Designing a minibinder for a winged helix-turn-helix domain

A surface that mixes leucines, isoleucines and alanines with charged side chains and stretches of loop poses a chemical problem: a binder must cover the oily groups without stranding polar ones away from water. The target here is a winged helix-turn-helix domain-containing protein from Pseudomonadota, possibly just one domain of it, and the design is a helical minibinder of 84 residues. All structures and binding effects below are computed predictions, so experiments might show otherwise.

Target sequence: VWADGVQLILKRRELALIESLIRRAGRVIQRASLIDEVYGFDDEISSNTLDSHISRLRAKLAEANAGVAIHPVRGVGYILDHD

Starting design: MGEEEEISRRAIRVLRRMVRLILELLDEGSPGATRLLIRLVRSLFRLARLFIKFQASGDPKYREELRRAMKEFRELQKEVEEEI

This is the structural model for those sequences.
């Protein structure tokens, strides 16, 4: 029970990512757009950093049985859609 | 404006308020804040699912579920505001 609650806590960047993805649900969002929106102009962010945060967020959505999933679109970006 | 457009706009406003409250609770750090964080995140995921399904289909079922979810959030919001 308490273990479920701990795993559901979203980190600051994960929260920003899910908010951005929900706002544009069903549409493919380019990687550059997510980086600009979530990490800002001042952050030194590699594409590996985005992928790591997306990976952790995907795991949390699956563990929570959220009914939504983030799918990578190879060479383009990500899309949030229902299961 | 149509009713479907209004509900979608309201859902986005609620989403943004949920995000703000989650951020405030992250700064709070009390045991009560942690329990409320879990409830807010679950509410956020539920809203996301309903919003996506409503956008995909327009089915009145999901519109009514969206309204219910937003109403339930208002009650949760009151609890959160007492904690922070």
């Amino acid at each position: 029970v308490w273990a479920d609650g701990v795993q559901l806590i979203l980190k600051r960047r994960e929260l920003a990512l899910i908010e951005s993805l929900i706002r544009r649900a069903g549409r493919v969002i380019q990687r550059a757009s997510l980086i600009d929106e979530v990490y800002g102009f001042d952050d030194e962010i590699s594409s590996n950093t985005l992928d790591s945060h997306i990976s952790r967020l995907r795991a949390k959505l699956a563990e929570a049985n959220a009914g939504v999933a983030i799918h990578p679109v190879r060479g383009v970006g990500y899309i949030l859609d229902h299961d | 404006m149509g009713e479907e457009e209004e509900i979608s706009r309201r859902a986005i406003r609620v989403l943004r308020r949920m995000v703000r409250l989650i951020l405030e609770l992250l700064d709070e750090g009390s045991p009560g804040a942690t329990r409320l964080l879990i409830r807010l995140v679950r509410s956020l995921f539920r809203l996301a699912r309903l919003f996506i399904k409503f956008q995909a289909s327009g089915d009145p079922k999901y519109r009514e579920e969206l309204r219910r979810a937003m109403k339930e959030f208002r009650e949760l919001q009151k609890e959160v505001e007492e904690e922070i």

At the start, the binder's first helix lies against the target helix bearing Arg12, Leu15, Glu19, Ile22 and Arg23. Its second helix reaches from target Gly5 and Leu8, past Ala66, to His82. Each variant is made from the best design so far and compared with it.

1. Does the L15E/D27N variant lose affinity for the target? Prediction: Yes, a great deal of affinity is lost. In the first helix, binder Leu15 rests against target Glu19 and Ile22, and binder Asp27 forms a salt bridge with target Arg12. The variant cannot be placed reliably, so its contacts are unknown. Plausibly the new glutamate repels target Glu19 while the neutral asparagine gives up a charge pair, but the two effects cannot be separated. The starting design stays.

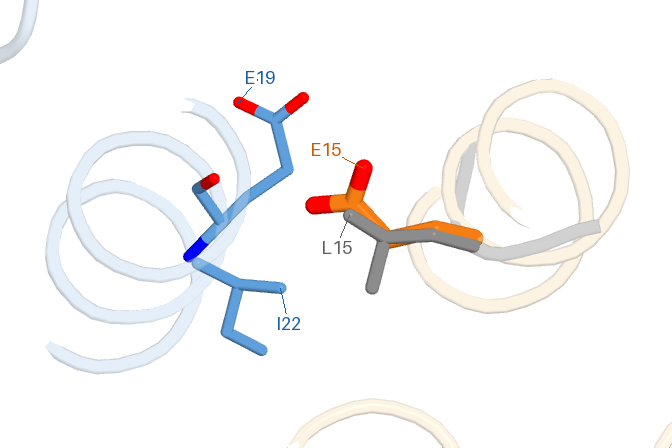
L15E, overlaid on the earlier design's pose beside target Glu19 and Ile22, with the old side chain gray, the new one orange and target residues blue. Throughout, dashed lines are the polar contacts of just the one model drawn; the description keeps to bonds found in a majority of the models.

2. For the V19I/L23Q variant, in which direction, if any, does binding move? Prediction: Upward; binding improves. In the first helix, Ile19 keeps valine's contacts with target Leu15 and Glu19. Binder Leu23 lies against target Arg12 and Leu15, whereas Gln23 only grazes that leucine, and binder Leu15 loses touch with target Glu19. The larger isoleucine may fill its space better, and glutamine may suit a water-exposed edge, but neither change is tested alone. Both are carried forward.

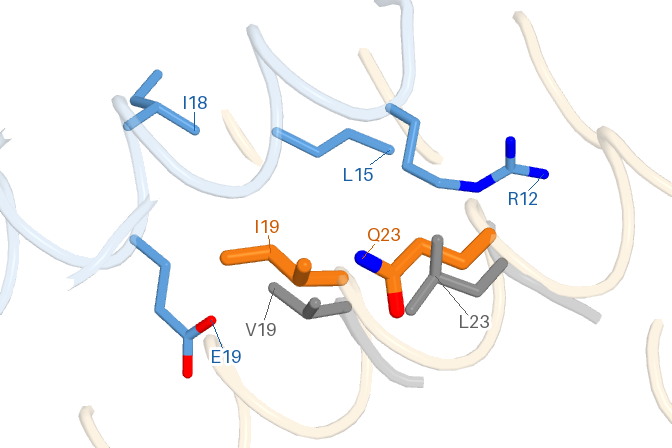
V19I/L23Q with target Arg12, Leu15, Ile18 and Glu19.

3. Does D27P/R42E sacrifice binding strength? Prediction: Yes, much strength is sacrificed. Beforehand, Asp27 in the first helix pairs with target Arg12, and Arg42 in the second leans on target Leu8. No trustworthy arrangement emerges for the variant. Proline cannot form the salt bridge and may distort the helix, while glutamate reverses the charge at position 42; either could be responsible. Neither is kept.

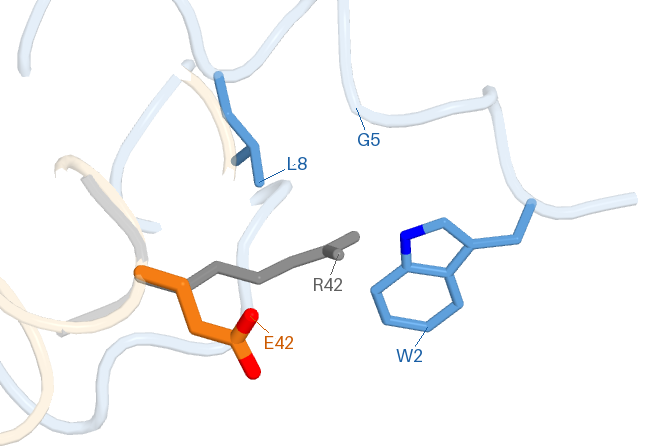
R42E, overlaid on the earlier design's pose, with target Trp2, Gly5 and Leu8.

4. Does binding to the target get worse or better with V41Q? Prediction: Far better, most likely. Val41, in the second helix, makes only nonpolar contact with target Leu8 and Leu10. Gln41 hydrogen-bonds to the backbone of both and rests against target Ile9, so its amide probably satisfies polar groups that valine cannot. Elsewhere, binder Ile38 gains contact with target Ile9 and the backbone of binder Gln23 bonds to target Arg12, while binder Arg42 leaves target Leu8. The change is carried forward.

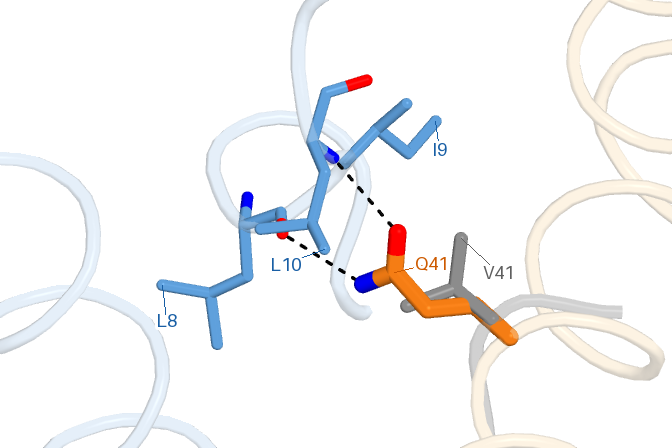
V41Q with target Leu8, Ile9 and Leu10.

5. In terms of binding, is A56R an improvement or a regression over the best design so far? Prediction: A large regression. Ala56, in the second helix, has no lasting target contact, whereas Arg56 forms a salt bridge with target Asp81 and bonds to the backbone of target Gly26. Despite further new contacts with target Arg23 and Ala25, binder Ile19, Gln23 and Ile38 lose their respective links to target Leu15, Arg12 and Ile9. Accommodating the long arginine may tilt the binder away from those partners. Ala56 stays.

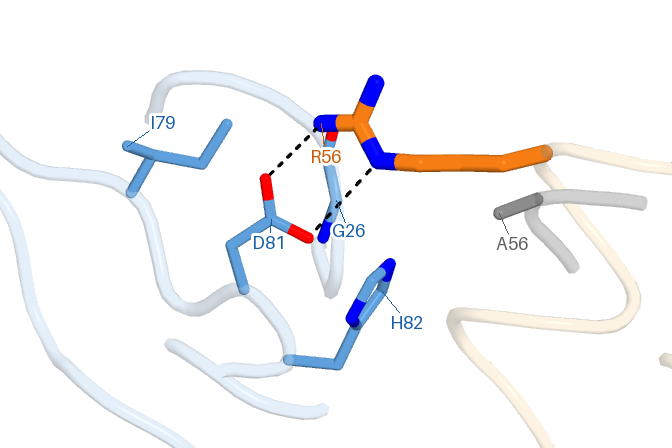
A56R with target Gly26, Ile79, Asp81 and His82.

6. Does the Q41M variant lose affinity for the target? Prediction: Yes, affinity falls sharply. Methionine at this second-helix position touches target Leu8, Ile9 and Leu10, but glutamine's hydrogen bonds to the backbone are gone. Because the two side chains have similar reach, the comparison suggests that the amide matters more than simply filling the space. Gln41 stays.

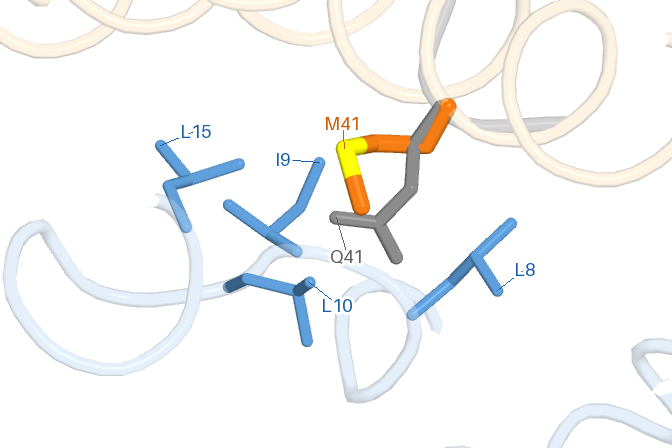
Q41M with target Leu8, Ile9, Leu10 and Leu15.

7. For the F45I variant, which way, if at all, does binding shift? Prediction: Downward; binding deteriorates greatly. Phe45, in the second helix, sits among target Leu10, Leu61, Ala64 and Ala66. Ile45 reaches only target Leu8 and Ala66, so it probably leaves this hydrophobic hollow underfilled. Binder Gln41 also loses its bond to target Leu8, and binder Leu37 and Ile38 part from target Ile9. The change is dropped.

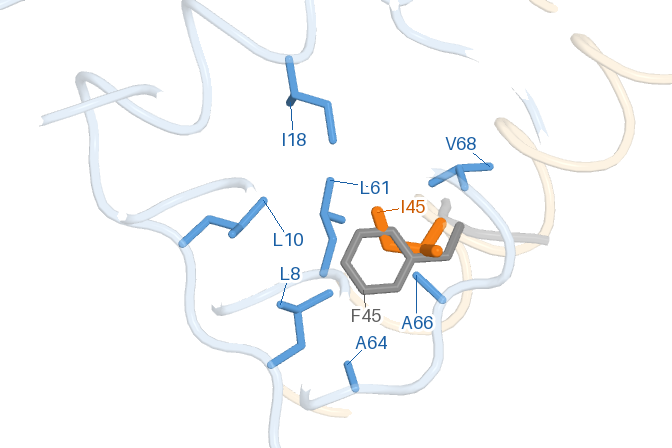
F45I with target Leu8, Leu10, Ile18, Leu61, Ala64, Ala66 and Val68.

8. Does L44F/Q55R sacrifice binding strength? Prediction: Yes, by a wide margin. Neither original residue, both in the second helix, touches the target consistently. Phe44 now meets target Ile18, while Arg55 comes near the likewise positive target Arg27. Binder Ile38 and Gln41 lose contact with target Ile9, and binder Gln23 loses its bond to target Arg12. Charge repulsion, added bulk or both may unsettle the interface. Both changes are discarded.

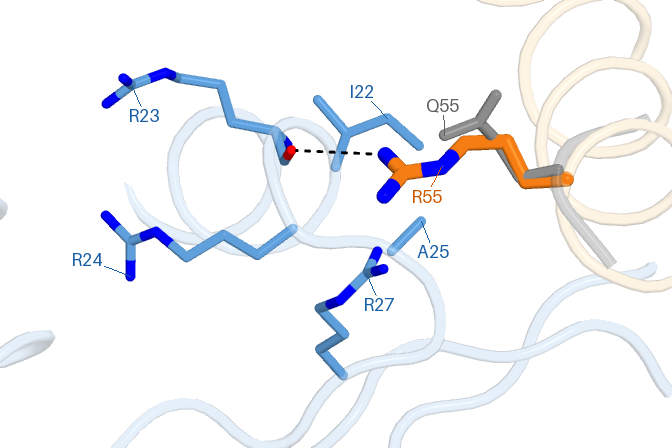
Q55R with target Ile22, Arg23, Arg24, Ala25 and Arg27.

9. Does binding get worse or better with I12V? Prediction: Most likely neither. Ile12, in the first helix, only brushes target Arg23, and valine does the same. Such a marginal contact apparently has little use for isoleucine's extra carbon. The best design so far retains Ile12.

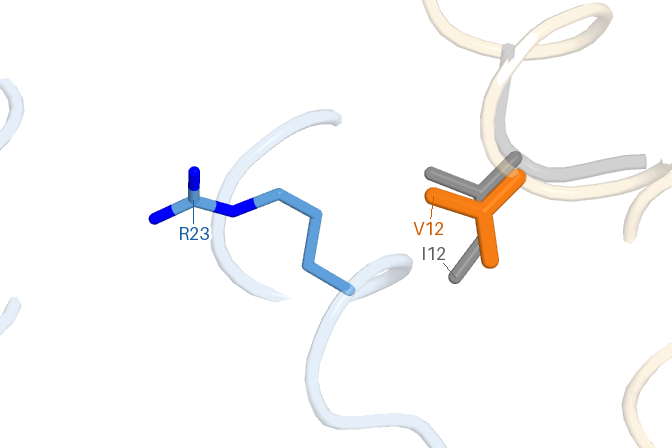
I12V with target Arg23.

10. In terms of binding, is I52M/Q55R an improvement or a regression? Prediction: A regression. In the second helix, Met52 touches the same target residues as isoleucine: Ala25, Val68, Leu80, Asp81 and His82. Arg55 replaces an unengaged glutamine and again approaches target Arg27. Binder Ala48 loses target Ile22, and binder Arg49 loses target Val68. Repulsion could contribute, as could exchanging a compact, branched side chain for a flexible one. Neither change is kept.

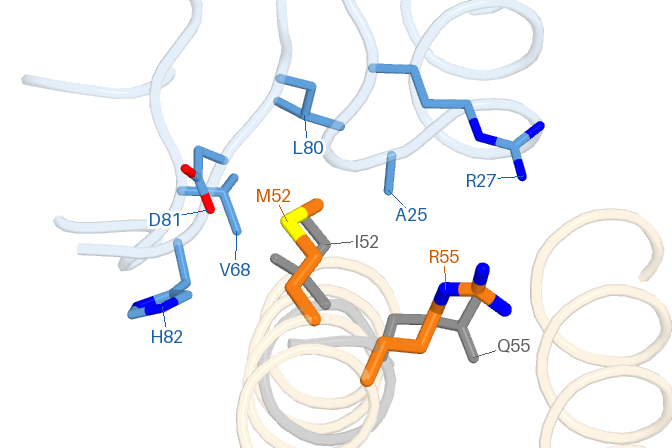
I52M/Q55R with target Ala25, Arg27, Val68, Leu80, Asp81 and His82.

11. Does the F73Y variant lose affinity for the target? Prediction: No, affinity is about preserved. Position 73 lies in the binder's third helix, where neither ring makes sustained contact with the target. The bond from the backbone of binder Gln23 to target Arg12 disappears, which suggests that it is dispensable on its own. Phe73 stays.

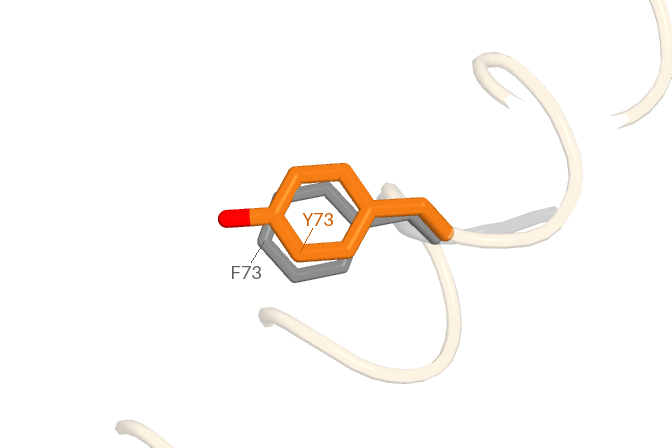
F73Y, with no target residue near enough to be drawn.

12. For the I52M/F73A variant, in which direction, if any, does binding move? Prediction: Steeply downward. Met52 again keeps isoleucine's partners, and Ala73, like phenylalanine, stays off the target. Binder Arg49 loses target Val68, and binder Gln23 loses its bond to target Arg12. These contacts hardly explain so large a drop. Removing a ring that tyrosine preserves might loosen the binder's own fold, though methionine may share the blame. Both changes are dropped.

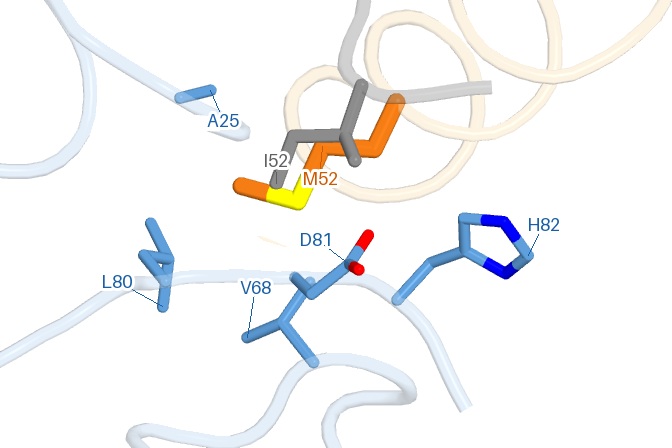
I52M with target Ala25, Val68, Leu80, Asp81 and His82.

13. Does L15I sacrifice binding strength? Prediction: No, strength is essentially preserved. Binder Leu15, in the first helix, now only skims target Ile22, and isoleucine settles against it more fully. The closer contact brings no evident benefit, so either hydrophobic isomer seems adequate. The binder keeps Leu15.

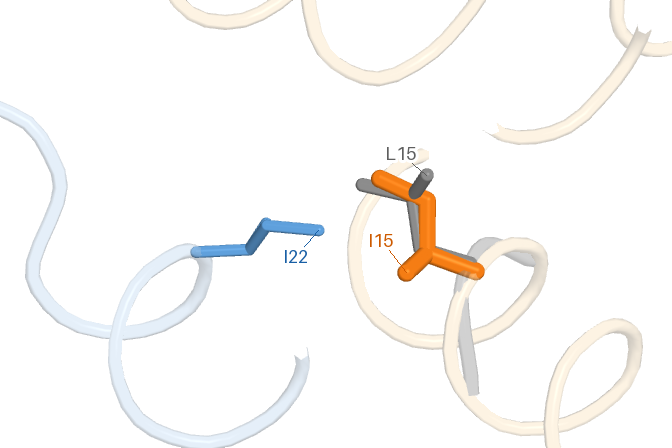
L15I with target Ile22.

14. Does binding get worse or better with L47I/Q55R? Prediction: Much worse, most likely. In the second helix, position 47 has no regular target partner before or after. Unlike glutamine, Arg55 bonds to the backbone of target Ala25, but it again sits near target Arg27. Binder Phe45 gains target Leu8 and Ile18, while binder Ile38 and Gln41 lose target Ile9. Repulsion fits every variant containing Q55R, although that change is never isolated. Neither change is adopted.

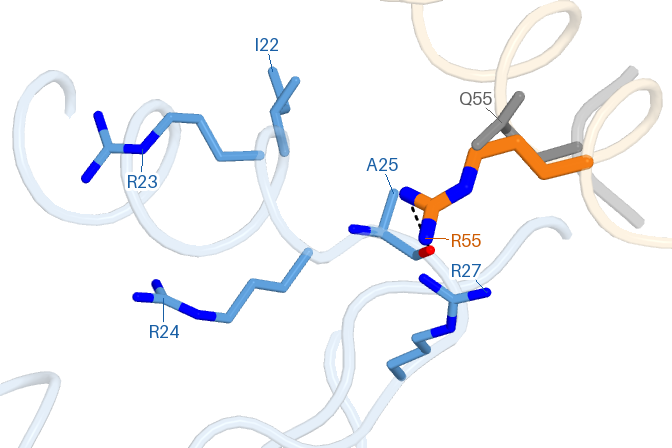
Q55R beside target Ile22, Arg23, Arg24, Ala25 and Arg27.

15. In terms of binding, is Q41I an improvement or a regression over the best design so far? Prediction: A regression. Ile41 lies against target Ile9 and Leu10, and nearby binder Phe45 gains target Ile18, but a hydrocarbon side chain cannot replace glutamine's bonds to the target backbone. The predicted loss is milder than with methionine, yet valine, methionine and isoleucine all trail glutamine, which points again to the amide. Gln41 stays.

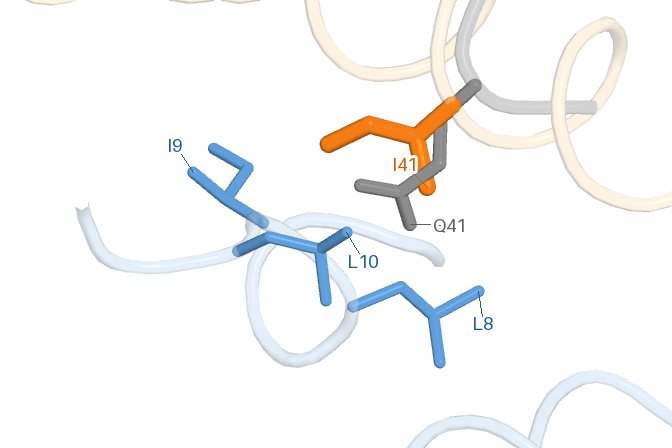
Q41I with target Leu8, Ile9 and Leu10.

16. Does the I19Y variant lose affinity for the target? Prediction: Yes, the loss is large. In the first helix, tyrosine keeps isoleucine's contacts with target Leu15 and Glu19 and adds target Ala16. However, binder Gln23 loses its bond to target Arg12, and binder Arg49 loses target Val68. A position that accepts valine and isoleucine may be too tight for an aromatic ring. Ile19 stays.

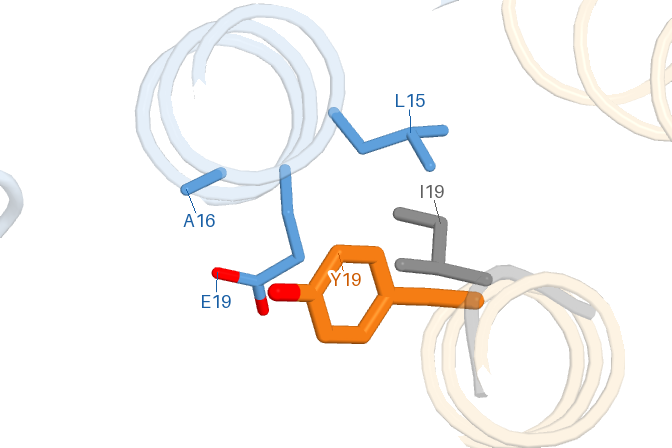
I19Y with target Leu15, Ala16 and Glu19.

The best design overall carries V19I/L23Q/V41Q. It is predicted to bind far better than the start, and its interface is modelled with confidence.

Final design: MGEEEEISRRAIRVLRRMIRLIQELLDEGSPGATRLLIRLQRSLFRLARLFIKFQASGDPKYREELRRAMKEFRELQKEVEEEI

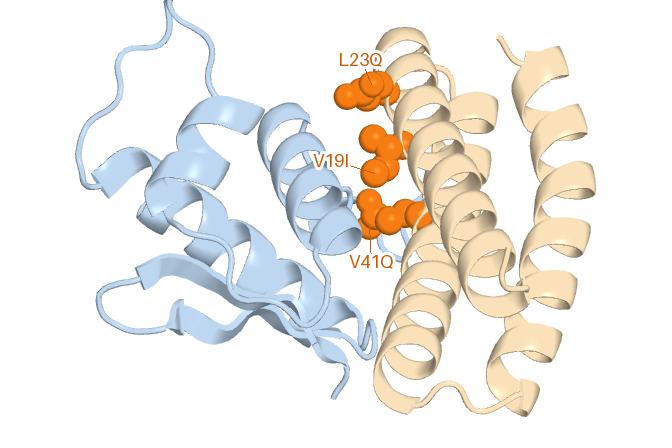
The whole final complex, with the target pale blue, the binder pale orange and the side chains changed by V19I/L23Q/V41Q as orange spheres.

On the binder's second helix, the predictions most clearly favor glutamine at 41, to bond with the backbone of target Leu8 and Leu10, and phenylalanine at 45, to fill the hollow lined by target Leu10, Leu61, Ala64 and Ala66. Around them, the favored design places Leu37 and Ile38 on target Ile9, Ala48 on target Ile22, and Arg49 at the backbone of target Ala66. Isoleucine at 52 covers the patch around target Val68 and Leu80, although its advantage over methionine rests on paired changes.

On the first helix, the predictions favor a medium-sized aliphatic residue at 19, with isoleucine there and glutamine at 23 succeeding as a pair. They also support, less directly, a hydrophobic residue at 15 and an acid at 27 facing target Arg12. Conservative swaps at binder positions 12, 15 and 73 are tolerated.

The predictions argue against nonpolar replacements at 41, a smaller side chain at 45, tyrosine at 19 and arginine at 56. Paired changes also cast suspicion on positive charge at 55 near target Arg27, acids at 15 or 42, proline at 27 and loss of the ring at 73. On this target, a new contact appears worth having only if the rest of the interface stays well seated.